# Editing a minibinder against a LEA type 2 family protein

The target is a LEA type 2 family protein from a Gemmatimonadales bacterium.

Target sequence: MTRWLRARLLLGLGALGCAGLPGLPENPDIQLSRVVVRGLGVTGGNLDLVLDVRNPNQFDLRGTRLVAGFEVEDTHVGDVTYDNPYTVPRDGVTDVTLPLRFTWSGVGAAFRSLLGAGDIPYTMKGQATLTAVGTTINVPFTRRGRAPISRVRVSPIP

Starting binder sequence: DEEMFLEALELVLARAIREGEITEEEAERILREVRRGLREGLDPVVFKAEDEDGELYFYVEFSPAQ

Here is the predicted structure of the unmutated complex.
Amino acid sequence: MTRWLRARLLLGLGALGCAGLPGLPENPDIQLSRVVVRGLGVTGGNLDLVLDVRNPNQFDLRGTRLVAGFEVEDTHVGDVTYDNPYTVPRDGVTDVTLPLRFTWSGVGAAFRSLLGAGDIPYTMKGQATLTAVGTTINVPFTRRGRAPISRVRVSPIP
Amino acid sequence: DEEMFLEALELVLARAIREGEITEEEAERILREVRRGLREGLDPVVFKAEDEDGELYFYVEFSPAQ
Repeated sequence: MTRWLRARLLLGLGALGCAGLPGLPENPDIQLSRVVVRGLGVTGGNLDLVLDVRNPNQFDLRGTRLVAGFEVEDTHVGDVTYDNPYTVPRDGVTDVTLPLRFTWSGVGAAFRSLLGAGDIPYTMKGQATLTAVGTTINVPFTRRGRAPISRVRVSPIP
Repeated sequence: DEEMFLEALELVLARAIREGEITEEEAERILREVRRGLREGLDPVVFKAEDEDGELYFYVEFSPAQ
């Protein structure tokens, strides 16, 4: 009388844990693609941090604010706030450029040496404020890696 | 800060020479212009740029004396 095993008892347990969350927004992937040295002067310099913001969603993301702290080899180089609106198309990528000032007194000798090395090891921590489908979300991010130091572009003539 | 600026500039120019972006003669010209500006009490800022033909170059701008 005990030989009828309910093999189907196992089916109900898996569905609860494996229910995907279709239609939930995925966080964008925010990466530093390159660093542009805009200028070097006596007190410090100006960098552009060029970010790639990748949107894996099937709807546009509209950014209104991006804040980031930038570190090189344990040294805080600076903070930046980007308040200009931008759009990351559905299933697309947009560049966002963060202007950063640094002072020689604020950075270490390792940073100075890296300006001649062609790429830079970094840690970047920040938060992006985005609107998707009428809802505003705040997306924290942390990135570590190496980014190339690319050429400085002269501003276009207005 | 002047010493730090000059050391960083020399490293950047040395890389540019190794990569074939400028010659040693051009790098020496840039350094001469920067050092002259410093002696005159100006604030040099060195930029790296690309012309319409895709050629890389460096140039120096000066702020007024303090």

Every structure and outcome here is a computed prediction, and none has been measured in a lab.

1. How would E2K/K48I change the binder's engagement with the target? In the starting binder, Glu2 on the first helix grazes target Val42, and Lys48 on the first strand rests against target Val152. Predicted engagement becomes much stronger, and this variant becomes the parent sequence for the next edits. Lys2 still only grazes Val42, but Ile48 lies against target Val37, Arg38 and Arg151 and forms backbone hydrogen bonds with Arg38. A strand-friendly hydrophobic residue plausibly suits these arginines better than another positive charge, though the two edits are not tested separately.

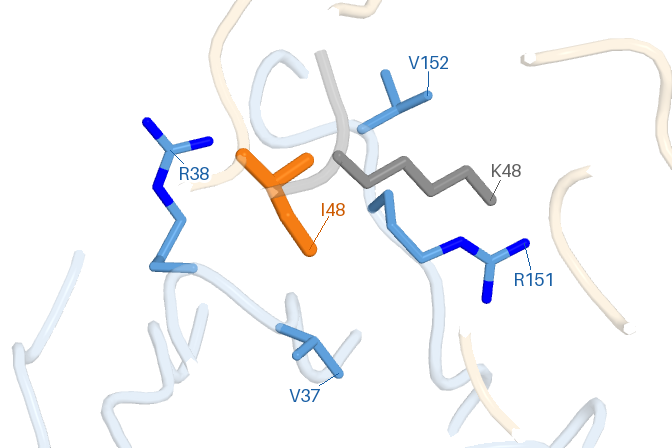
Binder edit K48I, with the old side chain in gray, the new one in orange, and target Val37, Arg38, Arg151 and Val152 in blue. Dashes in these pictures mark polar contacts in a single prediction; the text follows the consensus of the predictions, so the two can differ.

2. Is complex formation favoured or disfavoured by E21Q? Glu21, in a binder loop, leans on target Arg151 and forms a salt bridge with it. Formation is predicted to be strongly disfavoured, so the parent sequence stays. Gln21 has a similar shape but no charge, and hardly reaches Arg151. Losing the salt bridge with no replacement may be the cost, along with lost packing by binder Leu9 and Ile48.

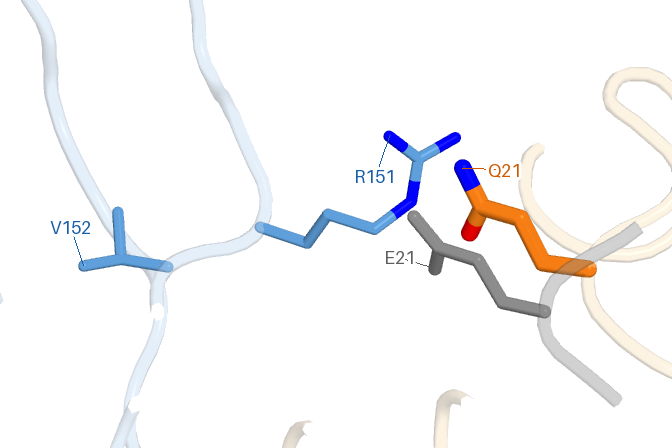
Binder edit E21Q beside target Arg151 and Val152.

3. What is E19V/V46A likely to do to binding? Glu19 on the binder's first helix makes a salt bridge with target Arg151, while Val46 on its first strand pairs backbones with target Leu40. Predicted binding falls sharply, and both edits are dropped. Val19 finds no lasting contact, whereas Ala46 keeps the backbone hydrogen bond. Binder Leu9 and Val12 also leave Leu40. Either the missing charge or alanine's weaker preference for strands could contribute.

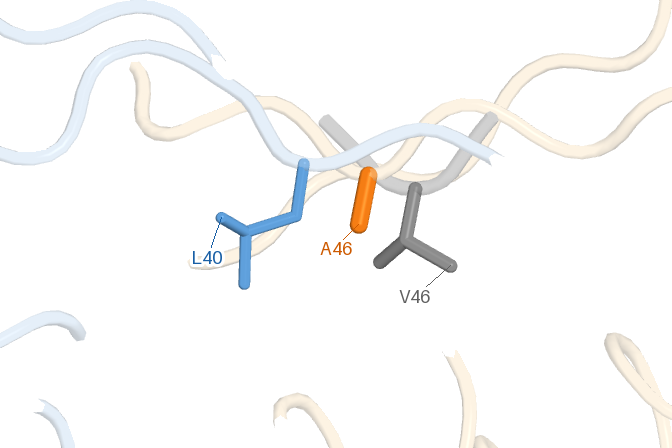
Binder edit V46A beside target Leu40.

4. How would F5I/E21Y alter engagement? Phe5 on the binder's first helix nestles against target Leu40, Gly41, Val42 and Trp104, and binder Glu21 pairs with target Arg151. Modelled engagement is far weaker, and the parent sequence stands. The variant cannot be placed reliably on the target, so there are no new contacts to interpret. It gives up both an aromatic ring and a negative charge, and either might matter.

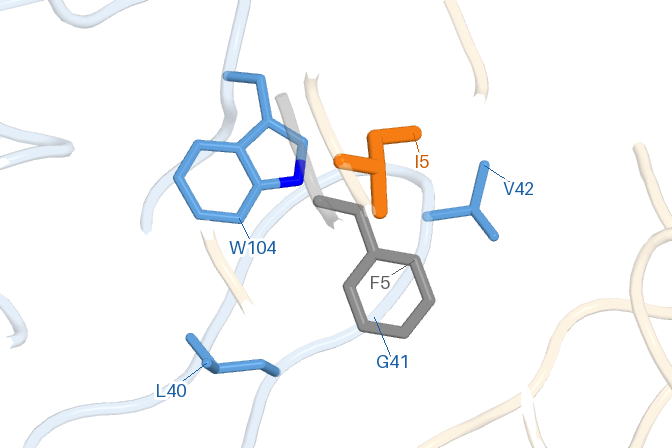
Binder edit F5I, laid onto the parent's pose, with target Leu40, Gly41, Val42 and Trp104.

5. Does F58L favour or disfavour the complex? Phe58, on the binder's second strand, only brushes target Arg151. The complex is heavily disfavoured in the prediction, so Phe58 stays. Leu58 gains backbone hydrogen bonds with target Arg153 and Ser155 and touches Val154, but the binder's helix loses packing on target Leu40 and Ser113. The ring may support the binder's own fold, holding that helix in position.

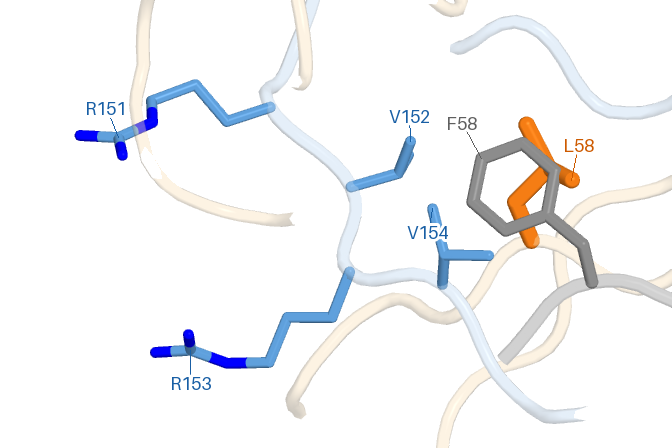
Binder edit F58L near target Arg151, Val152, Arg153 and Val154.

6. What is the likely effect of A16L/E50D on binding? Binder Ala16, on the first helix, skims target Arg151, and binder Glu50, on the first strand, skims target Val152, Arg153 and Val154. Binding is expected to diminish, and neither edit is kept. Leu16 makes no stable contact, while Asp50 forms a salt bridge with Arg151. That gain may be outweighed by binder Leu9 and Leu11 losing their hold on the target.

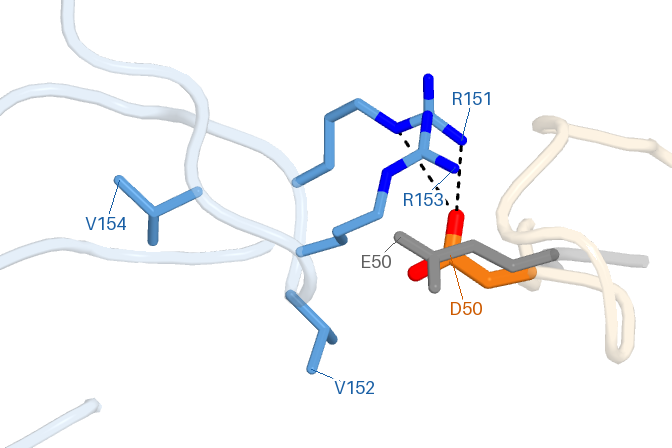
Binder edit E50D with target Arg151, Val152, Arg153 and Val154.

7. How would engagement respond to R15F/I48L? Arg15 on the binder's first helix touches target Gly116 and sits near the like charge of target Arg151, while binder Ile48 meets target Val37, Arg38 and Arg151. Computed engagement weakens greatly, and the parent sequence remains. Phe15 spreads over target Gly116, Ala117 and Gly118, but Leu48 holds only Arg151 and loses the backbone pairing. The loosened strand could be responsible, though the Arg15 edit cannot be ruled out.

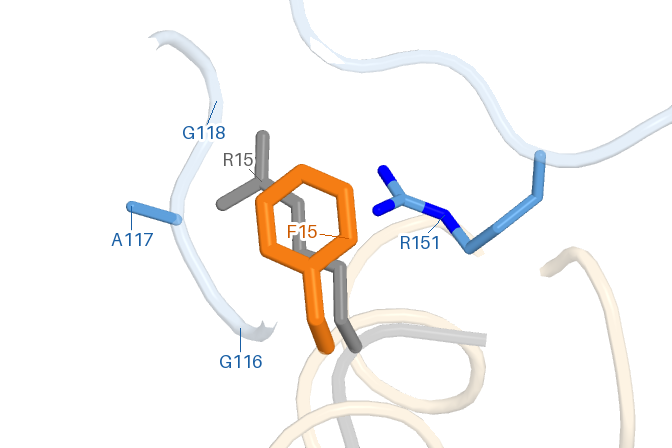
Binder edit R15F with target Gly116, Ala117, Gly118 and Arg151.

8. Is complex formation favoured or disfavoured by A8N? Ala8, on the binder's first helix, sits against target Trp104. Neither: predicted formation is about the same, and the parent sequence keeps alanine. Asn8 touches the same tryptophan, suggesting that a modestly larger, polar side chain fits here without adding anything useful.

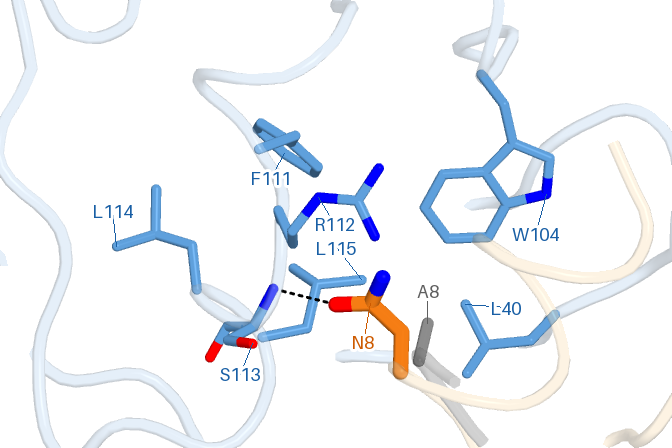
Binder edit A8N among target residues including Leu40, Trp104, Arg112 and Leu115.

9. What is L11I likely to do to binding? Leu11, on the binder's first helix, contacts Ser113 in a target helix. It is predicted to enhance binding, and Ile11 joins the parent sequence. The new residue reaches target Arg112 as well as Ser113. Binder Arg15 gains a hydrogen bond to the backbone of target Gly116, and binder Glu50 settles against target Arg153. Moving the side chain's branch point probably adjusts how the helices fit together.

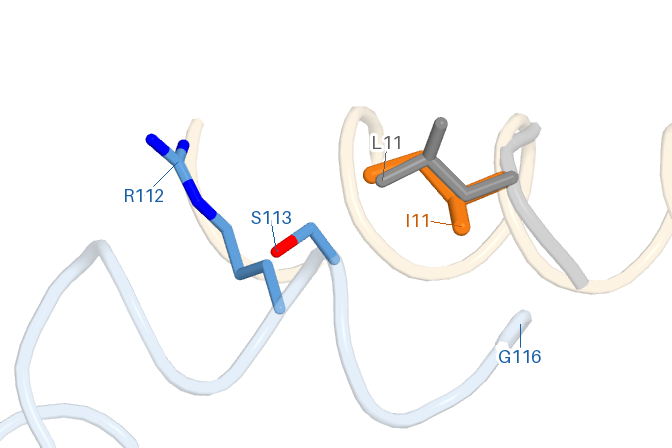
Binder edit L11I beside target Arg112, Ser113 and Gly116.

10. How would E21K/V45T change engagement? Binder Glu21 holds its salt bridge to target Arg151, and Val45 on the binder's first strand lightly touches target Leu40 and Gly41. Modelled engagement is essentially unchanged, and the edits are not adopted. Thr45 remains peripheral, while Lys21 puts a positive charge near Arg151. Binder Glu19 now forms a salt bridge with that arginine, which may explain why this charge reversal is tolerated when E21Q is not.

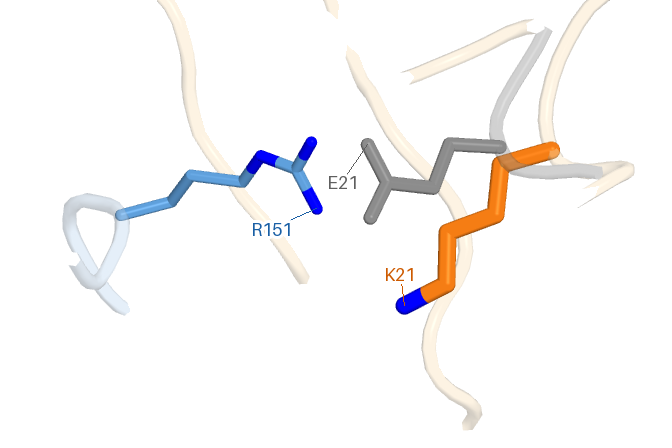
Binder edit E21K near target Arg151, with the old binder laid onto the new pose.

11. Does E21A/I48F favour or disfavour the complex? Binder Glu21 and Ile48 both contact target Arg151, and Ile48 also lies along target Val37 and Arg38. The prediction strongly disfavours it, leaving the parent sequence in place. Ala21 loses steady contact, while Phe48 keeps isoleucine's partners and adds target Gly39 and Leu40. Binder Glu19 again pairs with Arg151, but binder Leu9, Arg15 and Glu50 lose contacts. The bulky ring may displace its neighbours, although its effect is not isolated.

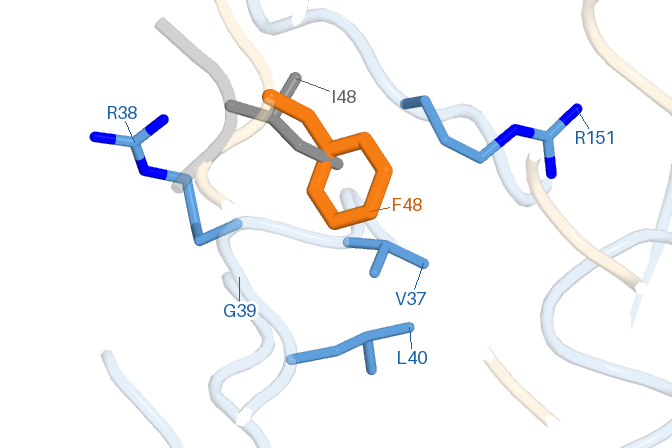
Binder edit I48F with target Val37, Arg38, Gly39, Leu40 and Arg151.

12. What would F5T/A8Y probably do to binding? Binder Phe5 covers target Leu40, Gly41 and Val42, and binder Ala8 tucks against target Trp104 and Arg112. Expected binding drops steeply, and the pair is discarded. No dependable arrangement of the complex emerges. Shrinking a large side chain while enlarging a small one plausibly spoils the shape of this helix face.

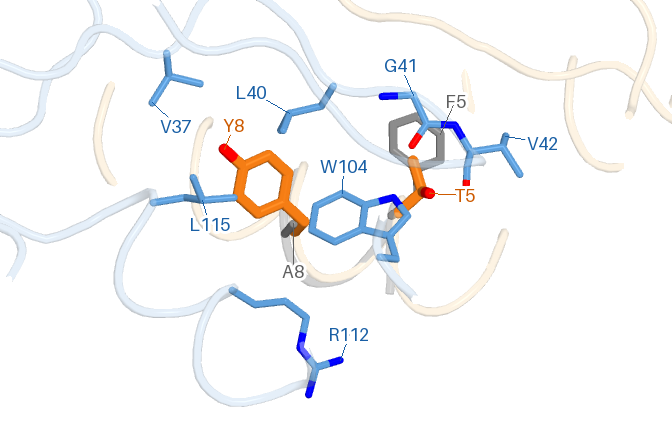
Binder edits F5T/A8Y, laid onto the parent's pose, with target residues including Leu40, Val42, Trp104 and Arg112.

13. How would D1S/E50Q affect engagement? Asp1, at the binder's tip, grazes target Val42 and Trp104, while binder Glu50 touches target Arg153 and hydrogen bonds to its backbone. Predicted engagement strengthens, and both edits enter the parent sequence. Ser1 makes a backbone hydrogen bond with Val42. Gln50 rests on target Val152 and bonds to the backbones of Arg153 and Val154, although binder Ile11 leaves target Arg112. An amide can both donate and accept hydrogen bonds, which may suit this target loop, but either edit could supply the gain.

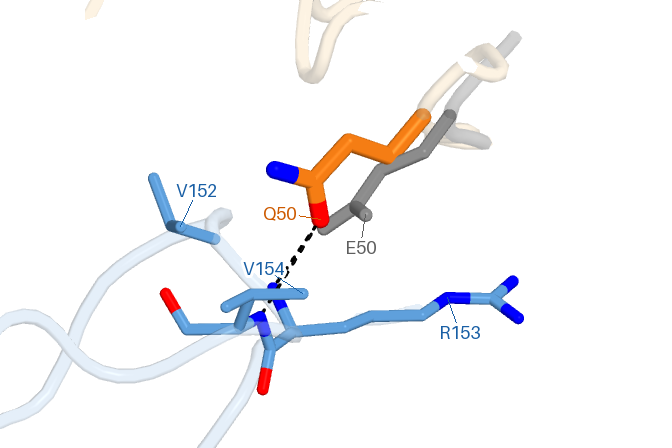
Binder edit E50Q beside target Val152, Arg153 and Val154.

14. Is complex formation favoured or disfavoured by F5K/R18A? Binder Phe5 lies over target Leu40, Gly41 and Val42, and Arg18, further along the same helix, just reaches target Gly116. Formation is computed to be far less favourable, so the parent sequence is retained. The binder's position becomes uncertain. Placing a charge on a hydrophobic patch seems a likelier cause than trimming a marginal arginine, though both change together.

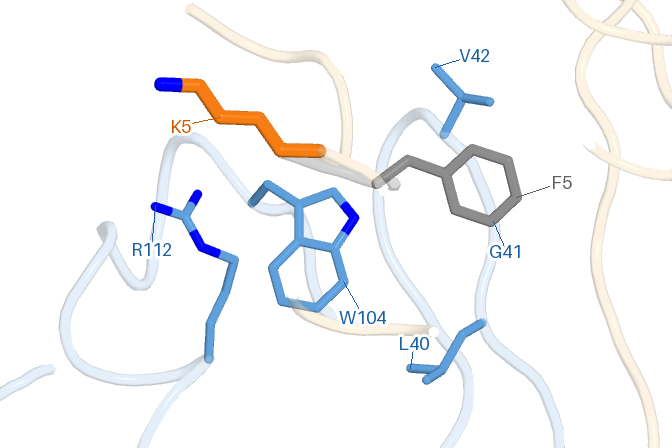
Binder edit F5K with target Leu40, Gly41, Val42, Trp104 and Arg112.

15. What is A8R likely to do to binding? Binder Ala8 presents its methyl group to target Trp104. Predicted binding is greatly diminished, and alanine stays. The variant has no trustworthy placement, so contacts cannot supply the reason. Since asparagine is tolerated here, arginine may simply be too long, or its charge may be repelled by nearby target Arg112.

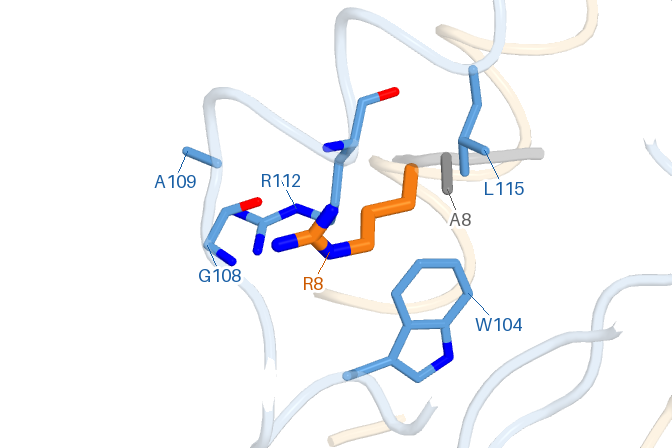
Binder edit A8R, laid onto the parent's pose, with target residues including Trp104, Arg112 and Leu115.

16. How would F5L/P44F change engagement? Binder Phe5 contacts target Leu40, Gly41 and Val42, and Pro44 on the binder's first strand also meets Val42. Modelled engagement is much weaker, and neither edit is carried forward. Both new residues keep those partners, yet binder Leu9 and Val12 come away from Leu40. A smaller residue at position 5, or the loss of proline's rigidity, could shift the helix.

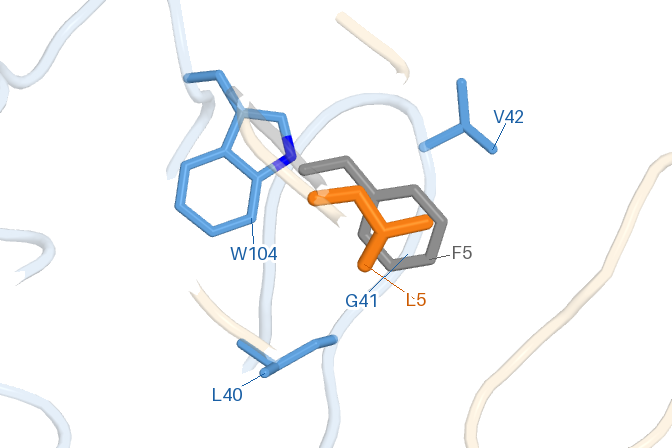
Binder edit F5L against target Leu40, Gly41, Val42 and Trp104.

17. Does S1V/F5L favour or disfavour the complex? Binder Ser1 shares a backbone hydrogen bond with target Val42, and binder Phe5 sits on target Leu40, Gly41 and Val42. The complex is predicted to be disfavoured, and the parent sequence holds. Val1 trades the hydrogen bond for packing, and Leu5 keeps the ring's partners. The helix gains contacts with target Ala109 and Arg112, but binder Leu9 again leaves Leu40. Both F5L variants fare worse, which casts suspicion on leucine without isolating it.

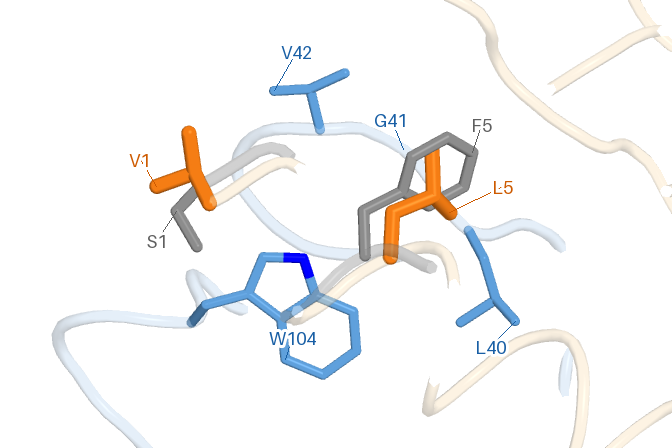
Binder edits S1V/F5L with target Leu40, Gly41, Val42 and Trp104.

18. What is I48L alone likely to do to binding? Binder Ile48 fits against target Val37, Arg38 and Arg151 and pairs with the backbone of Arg38. Computed binding declines sharply, so isoleucine remains. Leu48 preserves the hydrogen bond and the Arg151 contact but no longer packs against Val37 or Arg38, and binder Leu56 loses target Val152. Since these side chains are isomers, shape probably matters: isoleucine branches next to the backbone, a geometry well suited to strands.

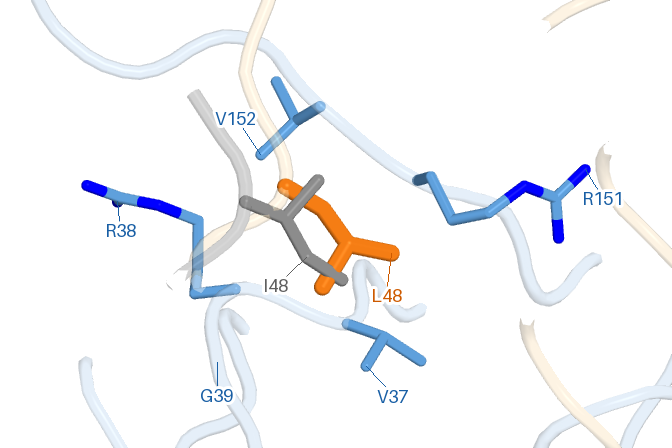
Binder edit I48L with target Val37, Arg38, Gly39, Arg151 and Val152.

19. How would I48G/Q50E change engagement? Binder Ile48 spans target Val37, Arg38 and Arg151, while binder Gln50 touches target Val152 and bonds to the backbones of Arg153 and Val154. Predicted engagement is far weaker, and the edits are set aside. Gly48 makes only glancing contacts, and binder Leu56 loses its packing on the target. Glu50 gains a salt bridge with Arg153, apparently too little to make up for the missing side chain and hydrogen bonds.

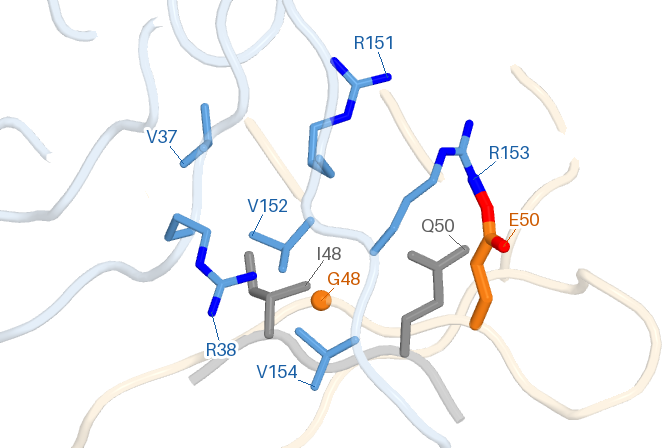
Binder edits I48G/Q50E with target Val37, Arg38 and Arg151 through Val154.

The best design overall comes from trial 13. It carries D1S/E2K/L11I/K48I/E50Q and is predicted to bind far better than the starting binder, with a confidently modelled interface.

Final binder sequence: SKEMFLEALEIVLARAIREGEITEEEAERILREVRRGLREGLDPVVFIAQDEDGELYFYVEFSPAQ

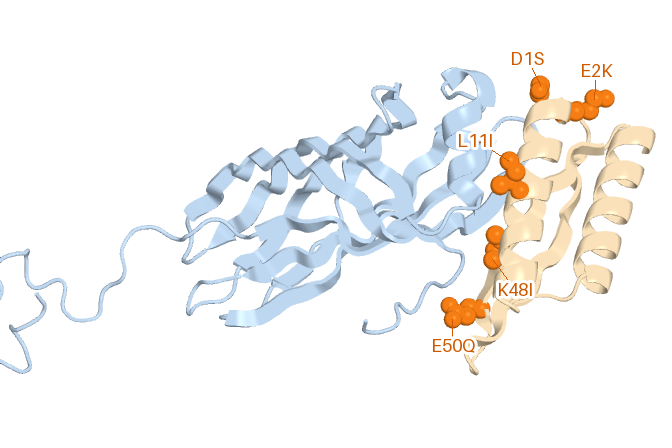
The whole final complex, with the target in pale blue, the binder in pale orange and the side chains that differ from the start as orange spheres.

The predictions favour a binder that lays a strand along target Val37 to Leu40, held by backbone hydrogen bonds from binder positions 46 and 48. Isoleucine is the preferred side chain at 48, where even leucine is much worse and variants carrying phenylalanine or glycine also fare poorly. Further along, binder Gln50 bonds to the target's backbone at Arg153 and Val154, and is favoured together with Ser1 at the binder's tip.

On the binder's helix, the predictions favour an aromatic Phe5 over target Leu40 to Val42, a small residue at position 8 against target Trp104, and isoleucine at 11 beside target Ser113. Every variant lacking Phe5 does worse, though each includes a second edit. Hydrophobic Leu9 and Val12 complete this face of the binder against target Leu40.

Near target Arg151, the favoured designs offer an acidic partner, normally binder Glu21, for which Glu19 may sometimes stand in. The changes to avoid are bulky residues at binder position 8, leucine in place of binder Phe58, and edits that gain a salt bridge or hydrogen bond while giving up established hydrophobic packing, a trade that usually lowers predicted binding here.